User: A tyrosine on a strand of the Actinomycetes plasmid stabilization protein sits beside helices dotted with acidic residues. How does this 67-residue minibinder meet that site?

Target: MTGRINYTPEAQQQLNELDDWITKAASAEIAQRFVSSILDHIDGILVFPLAGRARDDVRADMRTITFKKRTLIAYEVDESSGELVVNVLGVFHGGQDWETALSEDRDEPEVGR

Starting binder: MTYPEKMLKAFRAYKRSAAEIKAELERLKAAGGGEEEVRRIYREYKQRMNANFLAQILRLRQIEREQ

Structure prediction before any mutation:
């Protein structure tokens, strides 16, 4: 597999916030294990990049997959360079309003929950 | 160092590097320039942030392997 995965600054921040929240609620070791499992699941997108649910209704070329009910991973697939690239656009948990956060037509701050 | 101490040190190093990358973005934006230069600056910011995040993933996986 010659593909690679990129994380947007927004996706990075969301993963860091999740790690911080679990660390405070439980422990750093528990947070690391959970976040690591999300990262491993994301790596798996390279095996079947188009298996995720298409959500062009929210954002052009966007797809989603779900991890353990409460975590939604939004990504896009870019093959324009001749190499498979998966861009992770966001990682959402706990019922966040990800559709508003990722809409191409939205300019207003997210009003969550 | 203990596992929690290794994790905390890694996280602090990652956050410091991310802050430096963002500070450089802000300095370049403040220097001014045309729309093309702004696009280039933001593209480089995204690339550096991504590289920093991938390096952190590798660092954390190495710490876990050492347990």
């Amino acid at each position: 597999m010659t593909g690679r995965i990129n994380y947007t600054p927004e996706a990075q921040q969301q993963l860091n916030e999740l790690d911080d929240w679990i660390t405070k609620a439980a422990s750093a070791e528990i947070a690391q294990r959970f976040v690591s499992s999300i990262l491993d699941h994301i790596d798996g997108i390279l095996v079947f990049p188009l298996a995720g649910r298409a959500r062009d209704d929210v954002r052009a070329d966007m797809r989603t997959i779900t991890f353990k009910k409460r975590t939604l991973i939004a990504y896009e697939v870019d093959e324009s360079s001749g190499e498979l690239v998966v861009n992770v656009l966001g990682v959402f948990h706990g019922g966040q309003d990800w559709e508003t956060a990722l809409s191409e037509d939205r300019d207003e701050p997210e009003v969550g929950r | 160092m203990t596992y929690p101490e290794k994790m905390l040190k890694a996280f602090r190093a990652y956050k410091r590097s991310a802050a430096e990358i963002k500070a450089e973005l802000e300095r370049l934006k403040a220097a001014g320039g045309g729309e093309e230069e702004v696009r280039r600056i933001y593209r480089e910011y995204k690339q550096r942030m991504n590289a920093n995040f991938l390096a952190q993933i590798l660092r954390l996986r190495q710490i876990e392997r050492e347990q």

Advisor: Structures and outcomes here are computer predictions of the interface, with nothing measured in a lab. That tyrosine is target Y7, and F53, L54 and I57 on the binder's second helix gather around it. On the same helix, N50 hydrogen-bonds to the target's strand, and R61 pairs with target D40 and D43. The binder's first helix lies against target N16, E29 and Q32. Each candidate is built on and compared with the baseline, the best design so far.

User: What does M7L+I63L do?

Advisor: Binder M7 rests against target Q32, while I63 has no lasting target contact. The candidate underperforms badly in silico. It has no reliable pose, so contacts cannot explain the loss or assign it to either mutation.

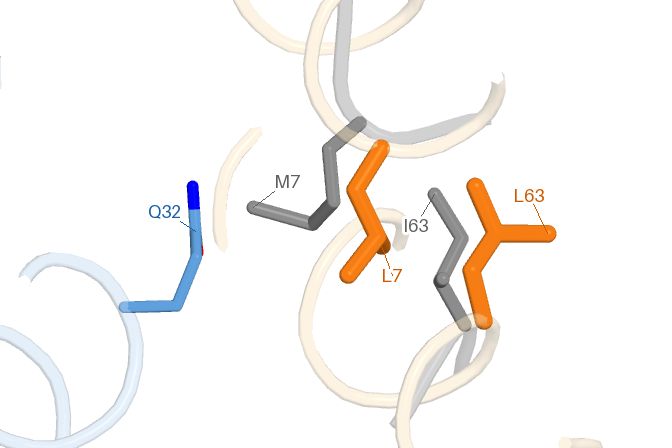
M7L+I63L near target Q32, with old side chains gray, new ones orange and target residues blue. Here and below, any dashes link polar atoms that lie close in one sampled model; the description keeps to bonds found in a majority of the models.

User: And M49L+F53V?

Advisor: The backbone of binder M49 hydrogen-bonds to target Q12, and F53 nestles among target Y7, Q12 and L15. Computed binding goes down sharply, leaving the binder's placement uncertain. Valine probably cannot fill the space an aromatic ring occupies, though M49L may contribute too.

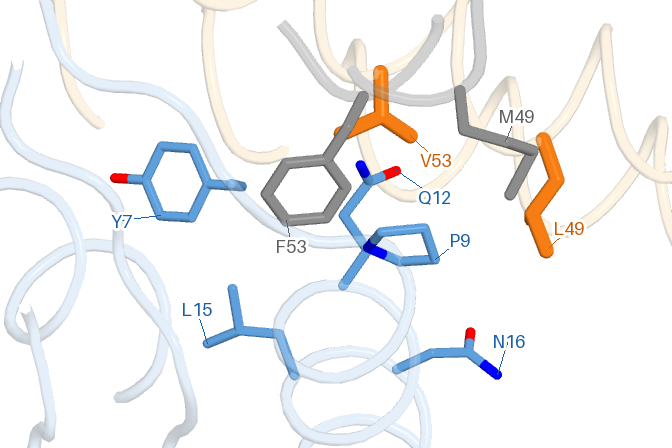
M49L+F53V beside target Y7, P9, Q12, L15 and N16.

User: How does N50H+L60F fare?

Advisor: Binder N50 hydrogen-bonds to target N6 and the backbone of Y7, while L60 leans on target Q32. This pair underperforms by a wide margin in silico, and no dependable complex emerges. Asparagine's compact amide can both donate and accept hydrogen bonds, a fit that histidine may not reproduce. The bulkier phenylalanine could also interfere.

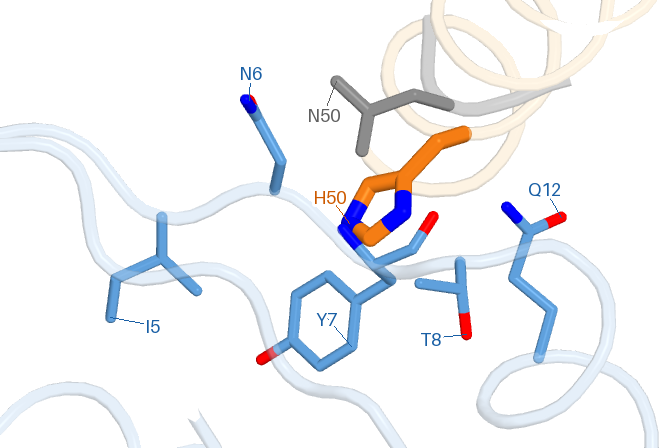
N50H laid onto the baseline's pose, near target N6, Y7 and Q12.

User: What about M49H+L60Q?

Advisor: These replace binder residues that meet target Q12 and Q32, respectively. Computed binding goes far down, with no trustworthy pose to inspect. Both mutations make a hydrophobic side chain more polar, which may weaken packing along the second helix.

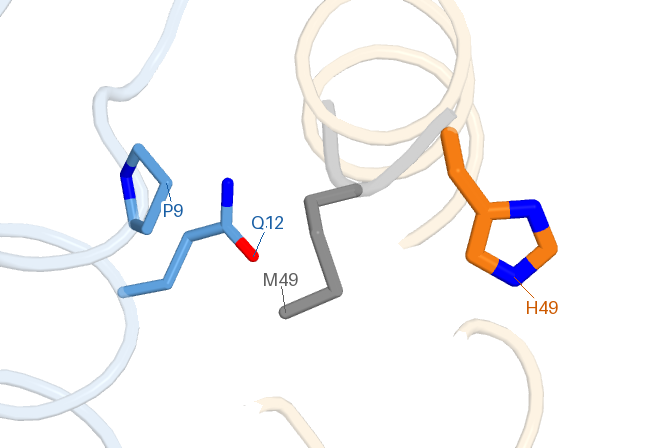
M49H overlaid on the baseline's pose, beside target P9 and Q12.

User: What happens with M7L+V38L?

Advisor: Binder M7 touches target Q32, and V38, on the second helix, has no regular target partner. The candidate strongly outperforms the start in silico and becomes the baseline. L7 contacts target A28 as well as Q32, binder F11 now settles against target D19, and L38 still has no partner. Branched leucine may seat the first helix better, or L38 may help indirectly. Since M7L also appears in a losing pair, its companion mutation seems to matter.

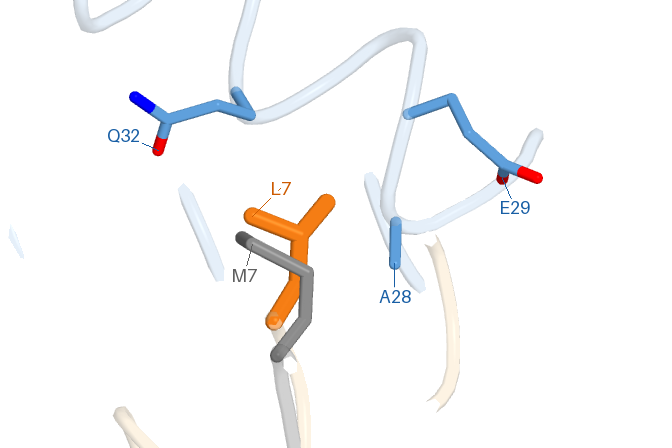
M7L next to target A28, E29 and Q32.

User: From that baseline, what does M49V+E64N give?

Advisor: Binder M49 has its backbone bond to target Q12, and E64 hydrogen-bonds to target Q32. Computed binding goes down steeply, and the pose is unresolved. Valine suits a helix less well than methionine and may disturb that backbone, although its effect cannot be separated from E64N.

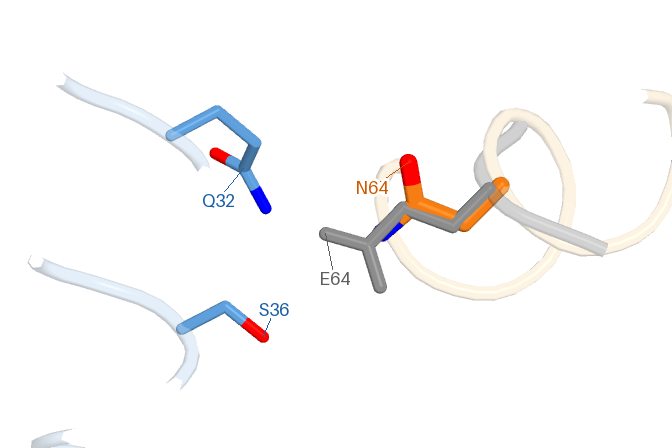
E64N placed on the baseline's pose, near target Q32 and S36.

User: And L7W+L60Y?

Advisor: Binder L7 lies against target A28 and Q32, and L60 also meets Q32. In silico, the pair underperforms heavily. W7 keeps only the Q32 contact, while Y60 grazes target D19 and L39. The binder shifts: its Y3 leaves target E29, its F11 reaches target N16, and its M49 presses on target P9 and Q12. The larger rings probably crowd the space around target Q32.

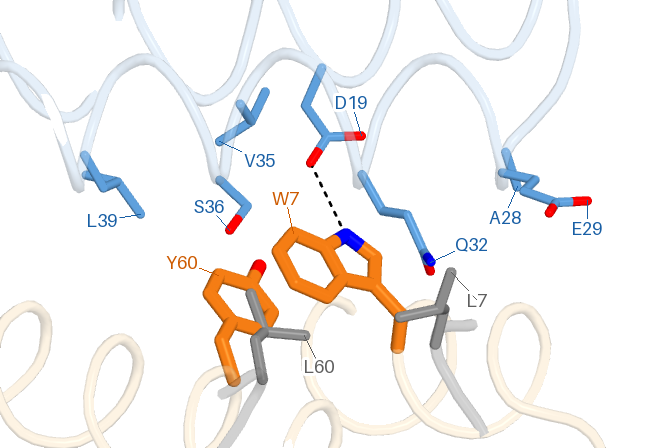
L7W+L60Y among target D19, A28, E29, Q32 and L39.

User: How about Y45D+R61I?

Advisor: Binder Y45 covers target P9, and R61 forms salt bridges with target D40 and D43. Computed binding goes down greatly, with no convincing placement. Isoleucine cannot pair with those acids, and aspartate lacks a ring to lay over proline, so either loss could be responsible.

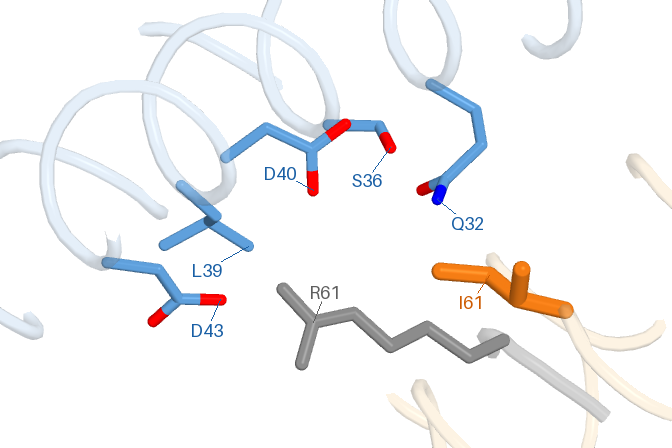
R61I superimposed on the baseline's pose, facing target L39, D40 and D43.

User: What comes of K22V+M49A?

Advisor: Binder K22, on the first helix, makes no persistent target contact, whereas M49 bonds to target Q12 through its backbone. The candidate underperforms severely in silico. V22 remains without a partner, A49 only brushes Q12, and the pose moves. Alanine favors helices, so methionine's length may matter here too, though K22V could affect the fold.

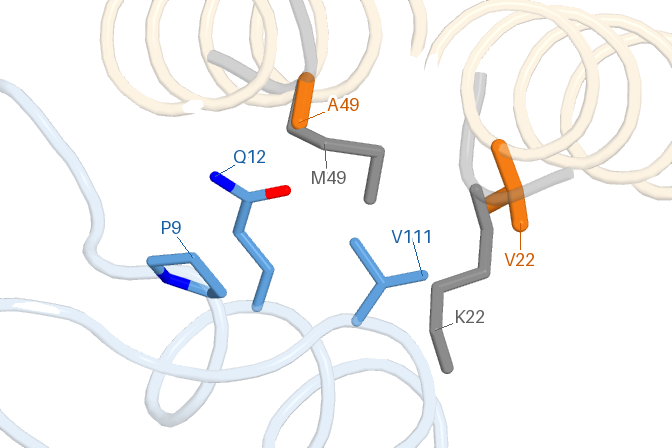
K22V+M49A with target P9, Q12 and V111.

User: What does Y3R+K46Q do?

Advisor: Binder Y3 rests on target E29, and K46 on target P9. Computed binding goes down a long way. Q46 retains the proline contact, but R3 hardly reaches E29, and binder F11 loses target D19. The tyrosine's broad ring may position the first helix better than a flexible arginine, despite the complementary charge.

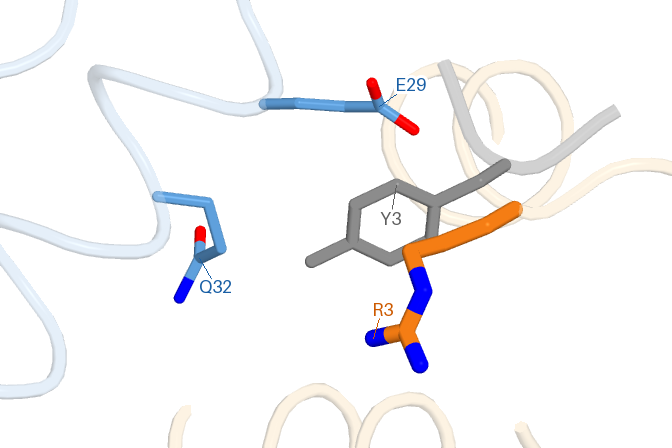
Y3R beside target E29 and Q32.

User: And P4H+R61V?

Advisor: Binder P4 touches target E29, while R61 pairs with target D40 and D43. This candidate underperforms drastically in silico and yields no credible pose. Removing those salt bridges is again a plausible cause, but replacing the rigid proline near the start of the first helix may also cost something.

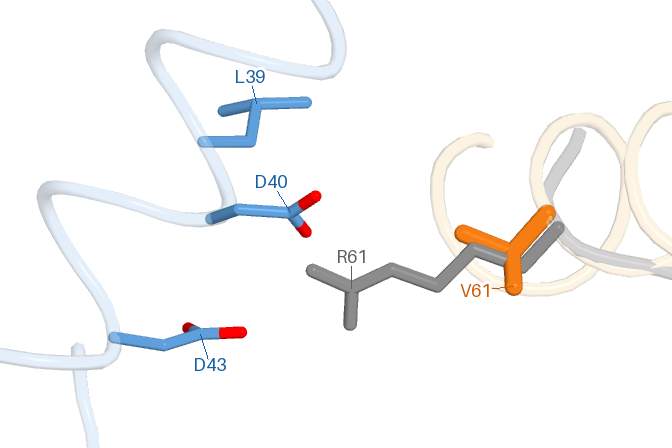
R61V laid onto the baseline's pose, near target L39, D40 and D43.

User: How does L8R+E64R compare?

Advisor: Binder L8 skims target A28, and E64 hydrogen-bonds to target Q32. Computed binding is essentially unchanged, so the baseline stays. R8 has no stable target contact, while R64 hydrogen-bonds to target S36. Position 64 appears to accept either charge.

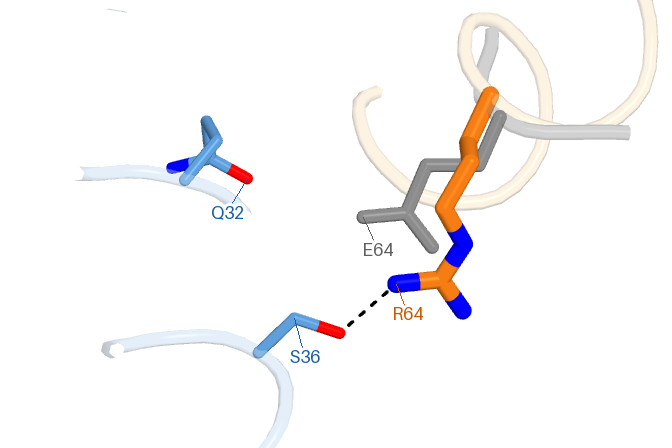
E64R alongside target Q32 and S36.

User: What about F11K+L25Y?

Advisor: Both sit on the binder's first helix, where F11 lies against target D19 and L25 has no consistent target contact. Computed binding goes up, and this becomes the baseline. K11 still rests against D19, adding a salt bridge to it and a hydrogen bond to target Q32. Binder E64 also gains packing against Q32, while Y25 finds no partner. Lysine's hydrocarbon stem and charged tip plausibly suit this acidic spot, although L25Y may share the credit.

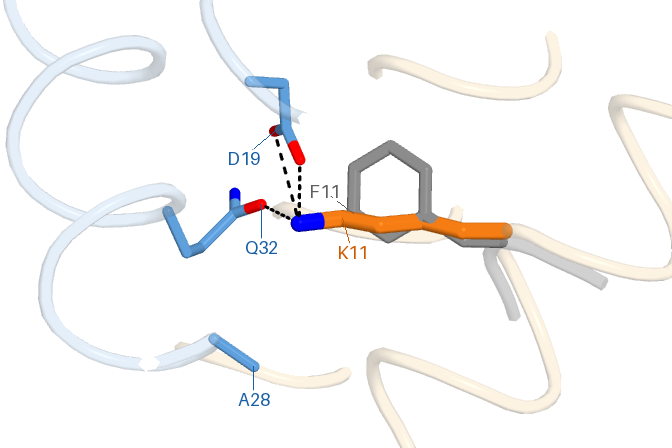
F11K near target D19, A28 and Q32.

User: What happens with K11D+K15D?

Advisor: Binder K11 engages target D19 and Q32, and K15 forms a salt bridge with target D20. The pair underperforms the new baseline by far in silico, without a reliable pose. Placing acids opposite acids probably turns attraction into repulsion.

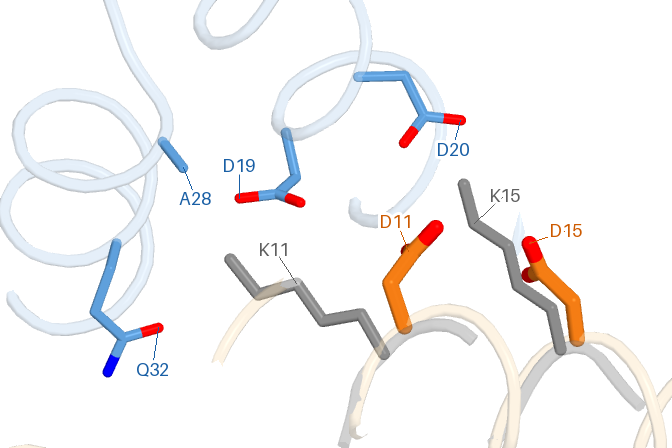
K11D+K15D with target D19, D20, A28 and Q32.

User: And K11H+Y42F?

Advisor: Binder K11 bonds to target D19 and Q32, while Y42, on the second helix, just reaches target E10. Computed binding holds about level, and neither mutation is kept. H11 makes only glancing contact with D19, but F42 settles on target V111 and G112 near the chain's end. That packing may offset the lost bonds, or the salt bridge may be dispensable.

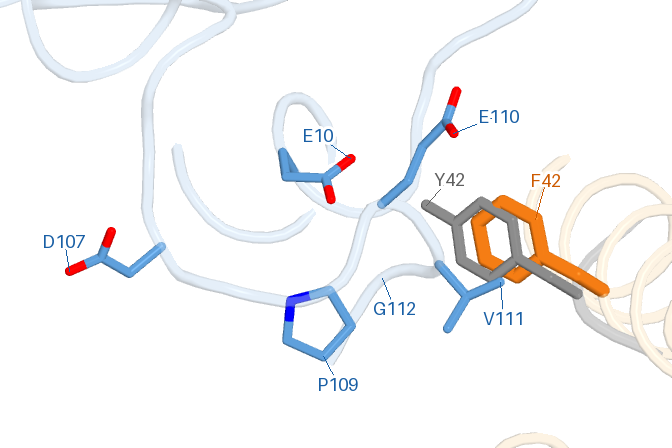
Y42F near target E10, V111 and G112.

User: What does E35P+E64K give?

Advisor: Binder E35, on the second helix, has no steady partner on the target, while E64 hydrogen-bonds to target Q32 and S36. The candidate roughly ties in silico, leaving the baseline in place. Neither new residue holds a target contact, and binder M49 gains packing against target Q12. The bonds from position 64 therefore seem to contribute little.

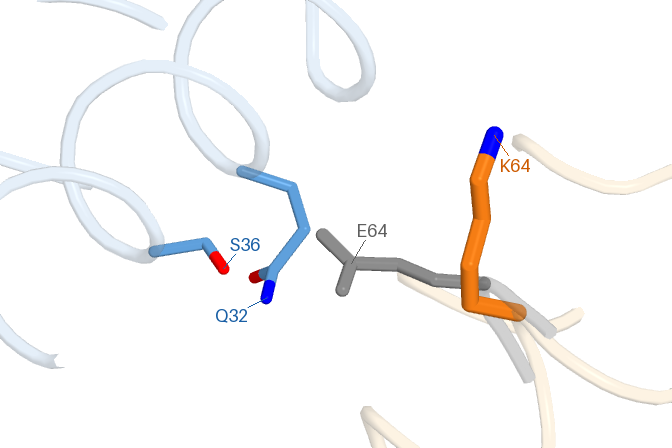
E64K beside target Q32 and S36.

User: How does L54I+I57D fare?

Advisor: Binder L54 and I57 both touch target Y7, and I57 also meets target L39. Computed binding stays about the same, as does the choice of baseline. I54 keeps the Y7 contact, while D57 keeps only L39. Binder F53 now reaches target L39, and R61 trades its bridge to target D43 for a hydrogen bond to the backbone of target S36. Binder K11 and E64 lose their hydrogen bonds to target Q32. An acid would usually be costly in such a hydrophobic spot, and these adjustments only partly explain the tolerance.

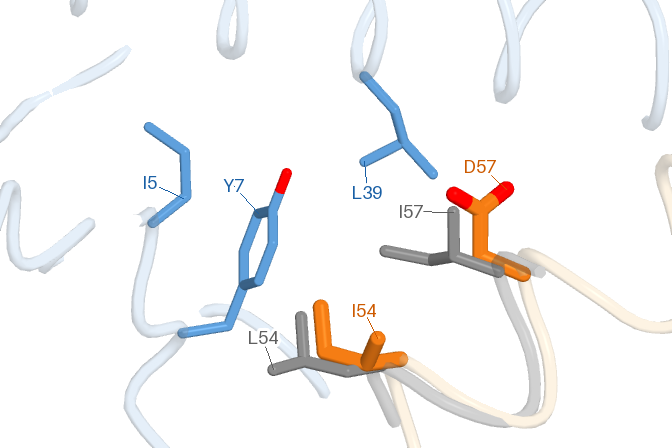
L54I+I57D next to target I5, Y7 and L39.

User: Which design ranks highest overall?

Advisor: The one carrying M7L+F11K+L25Y+V38L, which far outperforms the start in silico and has a confidently predicted interface.

Final binder: MTYPEKLLKAKRAYKRSAAEIKAEYERLKAAGGGEEELRRIYREYKQRMNANFLAQILRLRQIEREQ

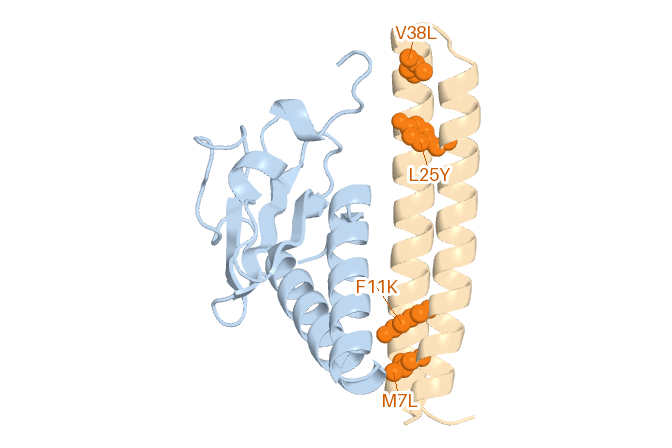
The whole final complex, with the target pale blue, the binder pale orange and side chains that differ from the start as orange spheres.

User: What does this target want from a binder?

Advisor: The predictions favor two helices that combine close packing with positive charges facing the target's acids. Because the mutations come in pairs, each position's preference is an inference.

On the binder's second helix, they favor aromatic F53 against target Y7, Q12 and L15, the N50 amide along the strand, Y45 over target P9, and R61 opposite target D40 and D43. Flexible M49 and medium-sized, hydrophobic L60 look worth keeping, since every candidate replacing either underperforms in silico.

On the first helix, they favor the Y3 ring at target E29, leucine at position 7 against target A28 and Q32, and lysines at 11 and 15 facing target D19 and D20, though histidine at 11 is tolerated alongside Y42F. Binder positions 8, 35, 54, 57 and especially 64 appear more forgiving.

The changes predicted to be risky are acids opposite target D19 and D20, bulky rings at binder positions 7 and 60, a small side chain in place of F53, and a hydrophobic one in place of R61.